# Reshaping a nanobody against a DUF2442 protein

The surface this nanobody covers combines helices, strands and loops, with hydrophobic side chains alongside acidic ones. It belongs to a DUF2442 domain-containing protein from Acidobacteriota. All structures and binding effects here are computed, and only experiments could confirm them.

Target: MIKIIEARALSPYRLYVKFSDGEEGEIDLSALAGQGVFAAWNDPEFFKRVHISSTGRSLEWGNLIDLCADSLYMSLTGQSPQELFPKLAHEGMRA

Starting nanobody: QVQLVQSGGGLVQAGGSLRLSCAASVRFGILVLMGWYRQAPGKQRELVADITYRGITNYADSGKGRFTISRDNAKNTVYLQMNRLKPEDTAVYYCHAALVSVGAGEAWGQGTQVTVSS

Here is the predicted structure of the unmutated complex.
């Protein structure tokens, strides 16, 4: 089960993240911005206060917003839900 | 890729109740937000309610106090319970899901008609 081991805001609405398997990079959250509860990110100081949950399984902004590690990992790597649940099985099929 | 299958809806008298359901082809966690929008003829699509991965809910003023969003994680399903319906709630209701992913980042259900007669 992958975990988030590093995370920080780069700018609204971009993050740097690093995962327990060594995958790391930048994730653009702008497609979510302004949608429903994510409208809270309109305050850039609130967006900056991202933190990793105690289990490493999500990123959290206060008690308002959370993003699951699996969704972030899919965004970073381009992997489908199928690839996550035997993660390496699809590597030969991605070319 | 993400499919949202809606059920529920129909015709109801003012003051009545309906429950909408939306089943997703992937689990919560992959979906970071699910919710409901509605669109009356000639109007823009508007948010009704949404719910986060952790279960935090957000409601538009038009249905606040009358509508309840909930979910069943085992079934990958979100529900909208609509009570004390008014004729102005008449619209096509769309299930919506958001992802943090490459590409569109969202999926929509096909819509279900809710008609509230006076």
């Amino acid at each position: 089960m992958i975990k988030i081991i590093e995370a920080r805001a780069l700018s609204p609405y971009r993050l740097y993240v690093k995962f327990s398997d060594g995958e790391e990079g930048e994730i653009d959250l702008s497609a979510l911005a302004g949608q429903g509860v994510f409208a809270a990110w309109n305050d850039p100081e609130f967006f900056k206060r991202v933190h990793i949950s105690s289990t490493g399984r999500s990123l959290e902004w206060g008690n308002l917003i959370d993003l699951c590690a699996d969704s972030l990992y899919m965004s970073l790597t381009g992997q489908s839900p199928q690839e996550l649940f035997p993660k390496l099985a699809h590597e030969g099929m991605r070319a | 890729q993400v499919q949202l299958v809606q059920s529920g809806g129909g015709l109801v008298q003012a003051g009545g109740s309906l429950r909408l359901s939306c089943a997703a082809s992937v689990r919560f966690g992959i979906l970071v937000l699910m919710g409901w929008y509605r669109q009356a003829p000639g109007k823009q699509r508007e948010l009704v309610a949404d719910i986060t991965y952790r279960g935090i809910t957000n409601y538009a003023d038009s249905g606040k106090g009358r509508f309840t969003i909930s979910r069943d994680n085992a079934k990958n399903t979100v529900y909208l319970q609509m009570n004390r319906l008014k004729p102005e709630d008449t619209a096509v209701y769309y299930c919506h899901a958001a992802l943090v992913s490459v590409g569109a980042g969202e999926a929509w259900g096909q819509g279900t008609q809710v008609t509230v007669s006076s």

Numbering runs sequentially along each chain. Changes always name binder residues, and each mutant is compared with the parent sequence, the best design so far.

## 1. I56R

Problem: I56 in CDR2 rests against target N63 and L64. With I56R, is the predicted complex more or less stable?

Solution: More stable, so the change is kept. Arginine preserves that packing, hydrogen-bonds to the N63 backbone and forms salt bridges with target E60 and D66. Its positive charge probably suits this acidic patch.

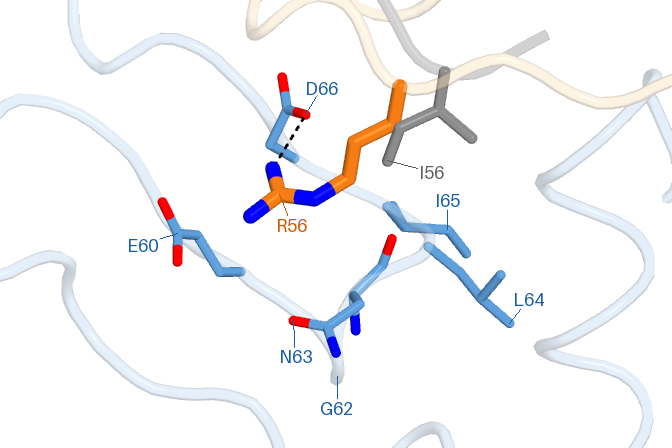
I56R near target E60, N63, L64 and D66, with the old side chain gray, the new one orange and target residues blue. Here and below, any dashes link polar atoms that lie close in one sampled model; the text counts only contacts that most of the models share.

## 2. V32F

Problem: V32 in CDR1 packs against target L32, F38 and L67. Does V32F make the binder less effective in the model?

Solution: Yes, far less, and it is discarded. No reliable pose emerges. The ring may be too bulky for its present surroundings.

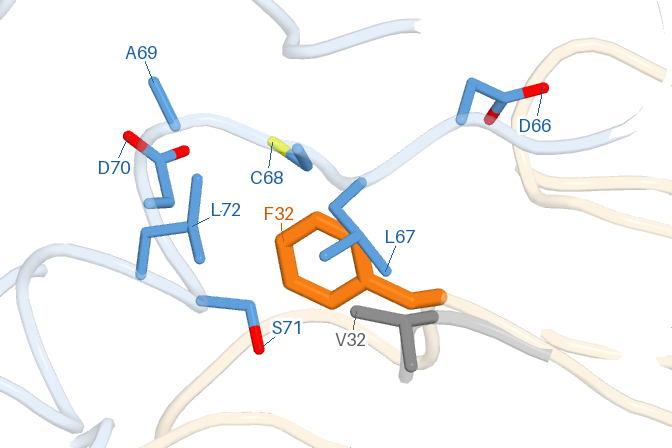
V32F laid onto the parent's pose, near target L67, S71 and L72.

## 3. A98L

Problem: A98 in CDR3 only grazes target L32, Q35 and F38. How does A98L affect the computed favorability of binding?

Solution: It goes up, and the change is kept. Leucine packs against all of them, probably filling space that alanine leaves empty. The gain comes even though binder H96 loses its hydrogen bond to target Q35.

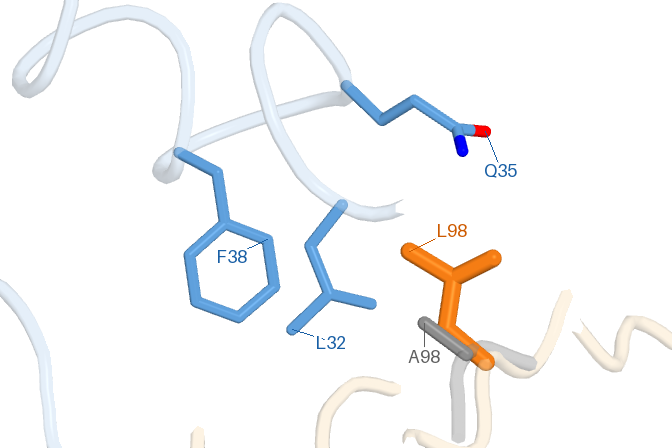
A98L beside target L32, Q35 and F38.

## 4. L99N

Problem: L99 in CDR3 makes only faint contact with target L32. Is predicted binding improved by L99N?

Solution: It appears not; binding worsens greatly, and leucine stays. The mutant has no dependable pose. So small a contact cannot explain this, though leucine might support the loop's shape.

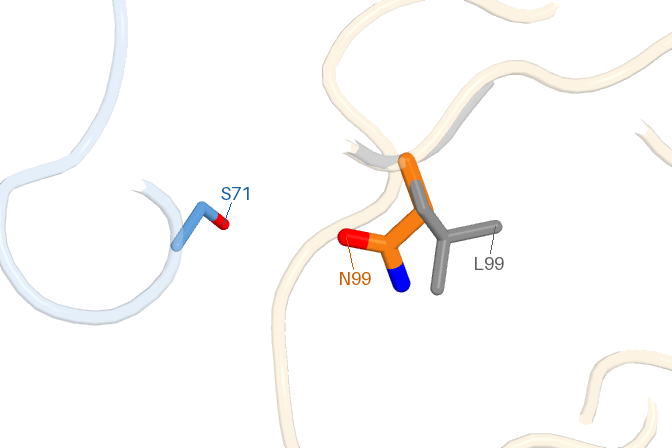
L99N with target S71.

## 5. V100P

Problem: V100 in CDR3 packs against target L29, L32, S71 and S75, and its backbone hydrogen-bonds to S75. Is predicted binding stronger or weaker with V100P?

Solution: Much weaker, so valine stays. Proline touches target S71 and M74 but loses the hydrogen bond and the leucine contacts. Leaving that hydrophobic surface less covered is a likely cost.

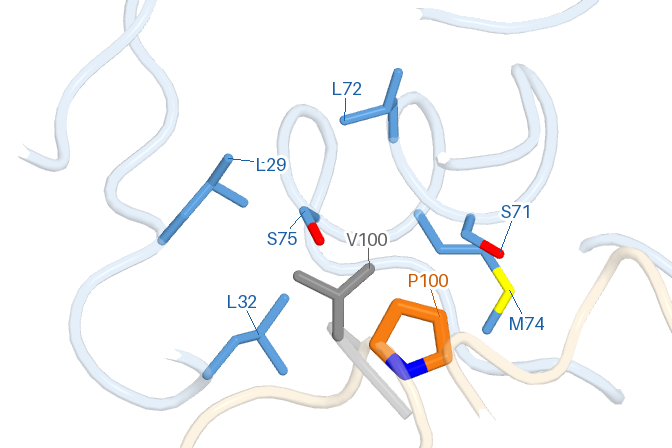
V100P among target L29, L32, S71, M74 and S75.

## 6. G29T

Problem: G29 in CDR1 lightly brushes target C68 and S71. Would G29T make the modelled complex more or less stable?

Solution: Less stable, and it is not adopted. Threonine packs against target C68 and D70 and hydrogen-bonds to D70 and, through its backbone, S71. However, binder R27 loses its salt bridge to D70, which may outweigh those gains here.

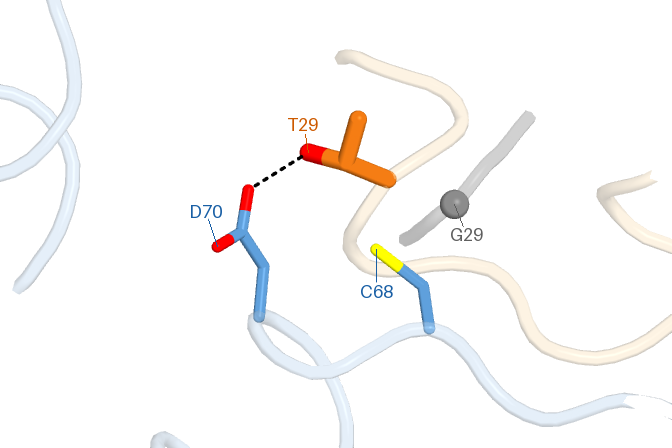
G29T beside target C68 and D70.

## 7. V32F

Problem: The parent sequence now carries A98L, and V32 still contacts target L32, F38 and L67. Does V32F reduce its predicted effectiveness?

Solution: Yes, sharply, and valine remains. Again the mutant finds no convincing pose, suggesting that A98L does not help accommodate the ring.

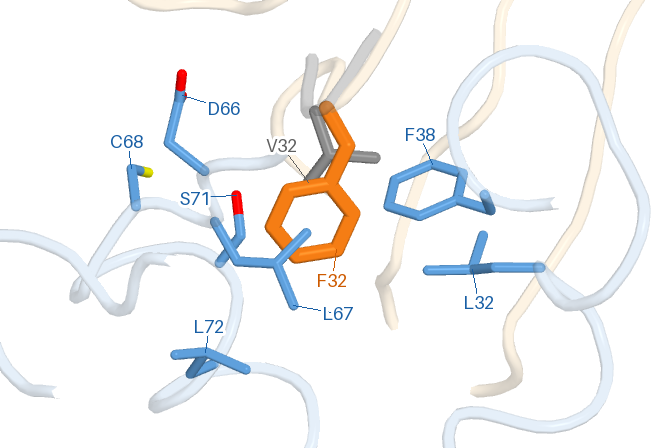
V32F among target L32, F38, L67 and S71.

## 8. I30S

Problem: I30 in CDR1 lies against target M74. What does I30S do to the computed favorability of binding?

Solution: It falls steeply, so isoleucine stays. No pose is trustworthy. Small, polar serine is probably a poor partner for the greasy methionine.

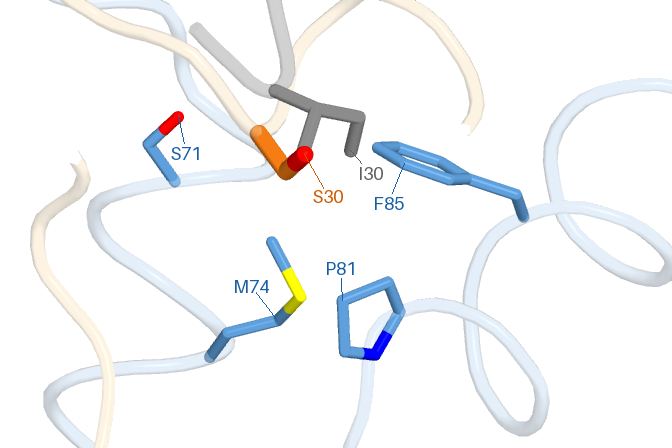
I30S near target M74, P81 and F85.

## 9. R56S

Problem: R56 forms salt bridges with target E60 and D66, packs on N63 and L64, and hydrogen-bonds to the N63 backbone. Does R56S improve the binder?

Solution: It appears not; predicted binding is far worse, and arginine stays. Serine offers only a hydrogen bond to the target L64 backbone. It lacks both arginine's charge and the packing that arginine and isoleucine share, and both probably matter.

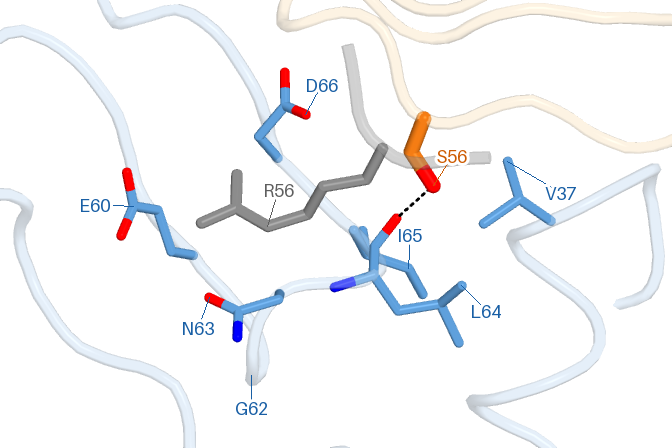
R56S near target E60, N63, L64 and D66.

## 10. H96Q

Problem: H96, at the base of CDR3, now scarcely reaches target Q35. Is predicted binding stronger or weaker with H96Q?

Solution: Stronger, and the change is kept. Glutamine restores the hydrogen bond to Q35 that disappeared with A98L. Its flexible amide likely meets the target's amide more easily than histidine's ring can.

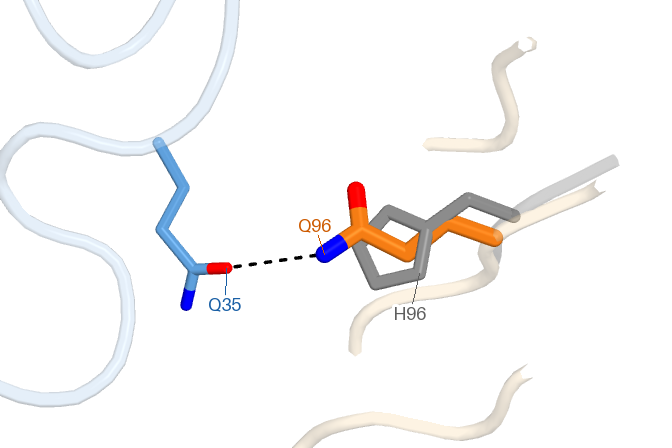
H96Q beside target Q35.

## 11. I30S

Problem: In the updated parent sequence, I30 packs against target M74 and P81, with a backbone hydrogen bond to S71. Would I30S leave the predicted complex more or less stable?

Solution: Far less stable, and it is dropped. The pose is again uncertain. Serine could make the same backbone bond, so lost hydrophobic packing is the likelier cause.

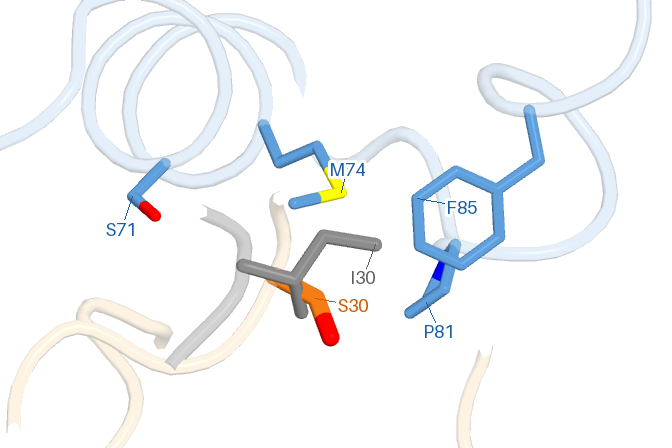
I30S near target S71, M74, P81 and F85.

## 12. G29T

Problem: G29 now shares a backbone-to-backbone hydrogen bond with target S71. Does G29T render the modelled binder less effective?

Solution: Yes, so glycine remains. Threonine keeps that bond, packs against target C68 and D70, and hydrogen-bonds to D70. Binder R27 again loses its salt bridge, apparently a poor trade in this setting.

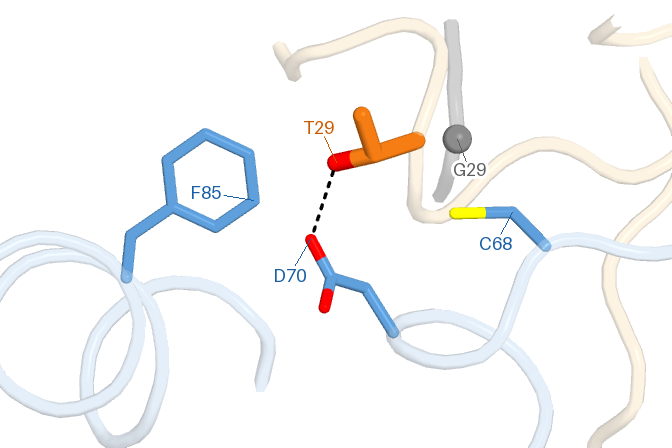
G29T with target C68, D70 and F85.

## 13. I30N

Problem: I30 still covers target M74 and P81 and bonds through its backbone to S71. How does I30N affect the predicted favorability of binding?

Solution: It goes far down, and isoleucine is retained. No credible pose appears. Asparagine is closer to isoleucine in size than serine is, which suggests that this site needs hydrophobic character.

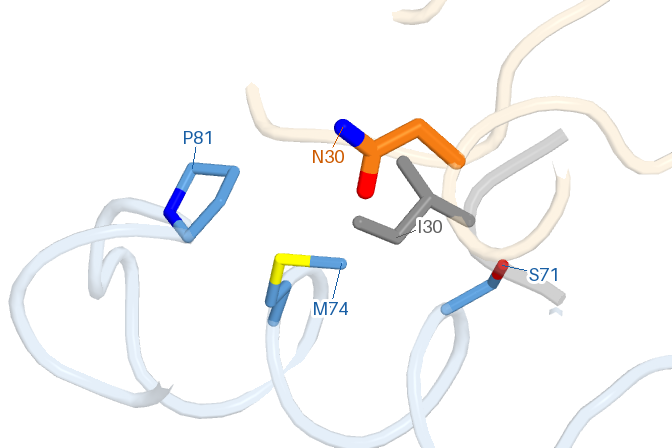
I30N near target S71, M74 and P81.

## 14. V100P

Problem: V100 now packs against target L29 and S75. Is this parent sequence improved by V100P?

Solution: It appears not; computed binding is much worse, and valine stays. Proline touches target S71 and S75 but leaves L29. With no hydrogen bond to lose this time, uncovering L29 looks the more plausible explanation.

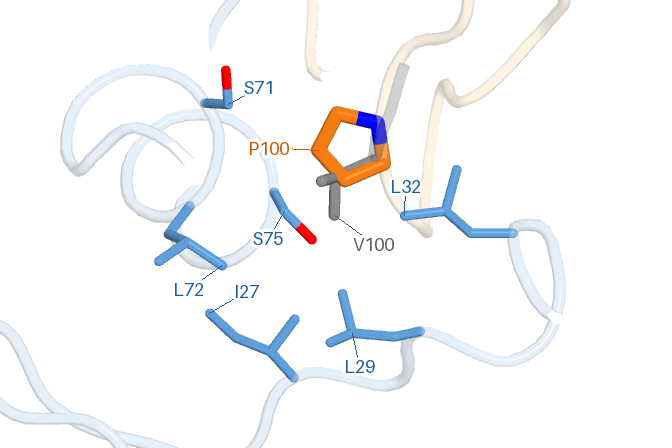
V100P among target L29, L32, S71 and S75.

## 15. L33R

Problem: L33 in CDR1 sits against target V37 and F38. Is the L33R mutant's predicted binding stronger or weaker?

Solution: Far weaker, so leucine stays. Arginine touches F38 but not V37 and forms no salt bridge, while binder L98 loses contact with F38. An unpaired charge probably fits this hydrophobic spot badly.

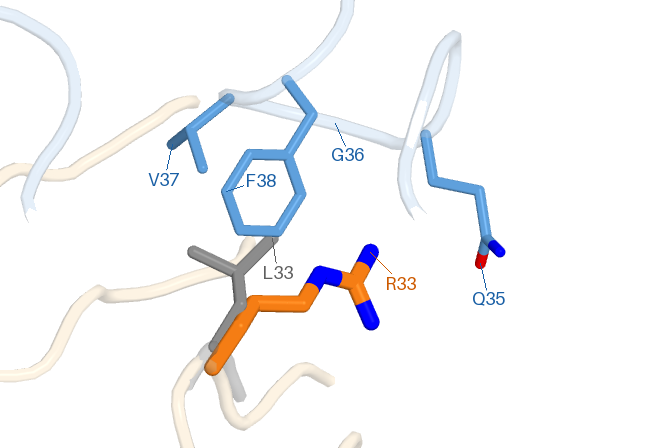
L33R near target Q35, G36, V37 and F38.

## 16. G29T, V32F and V100P

Problem: G29 bonds to the backbone of target S71, V32 packs against target L32, F38 and L67, and V100 against target L29 and S75. With G29T, V32F and V100P together, is the predicted complex more or less stable?

Solution: More stable, and all are kept, although each was unfavorable alone. F32 packs against target L29, L32, L67 and S71, and P100 against target S71, M74 and S75. T29 adds packing on target C68 and D70 and a hydrogen bond to D70, while binder R27 loses its salt bridge and I30 its backbone bond.

Proline may make room for the ring, which in turn covers the target L29 that valine leaves behind. No pair was tested, so the credit belongs to the combination.

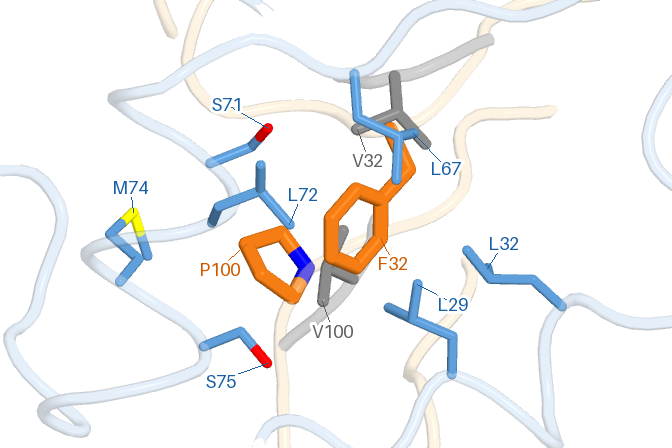
V32F and V100P among target L29, L32, L67, S71, M74 and S75.

## What this target wants

The best design carries G29T, V32F, I56R, H96Q, A98L and V100P. It has a confidently modelled interface and is predicted to bind far better than the starting nanobody.

Final nanobody: QVQLVQSGGGLVQAGGSLRLSCAASVRFTILFLMGWYRQAPGKQRELVADITYRGRTNYADSGKGRFTISRDNAKNTVYLQMNRLKPEDTAVYYCQALLPSVGAGEAWGQGTQVTVSS

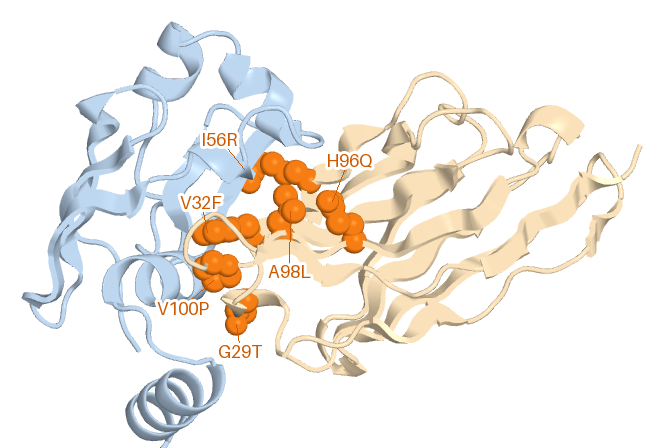
The final complex, with the target pale blue, the binder pale orange and side chains that differ from the start as orange spheres.

The predictions favor hydrophobic cover from CDR1 and CDR3: binder I30 on target M74, P81 and F85, binder L33 on target V37 and F38, and binder L98 on target L32 and F38. They also favor keeping binder L99, for reasons the contacts leave unclear.

At the acidic patch, they favor a long, positive side chain at binder position 56, reaching target E60 and D66 alongside the unchanged binder R54. Glutamine at binder position 96 suits target Q35.

They disfavor the polar or charged replacements tried at binder positions 30, 33 and 99, and serine at 56. Binder T29, F32 and P100 are favored as a set and best avoided singly.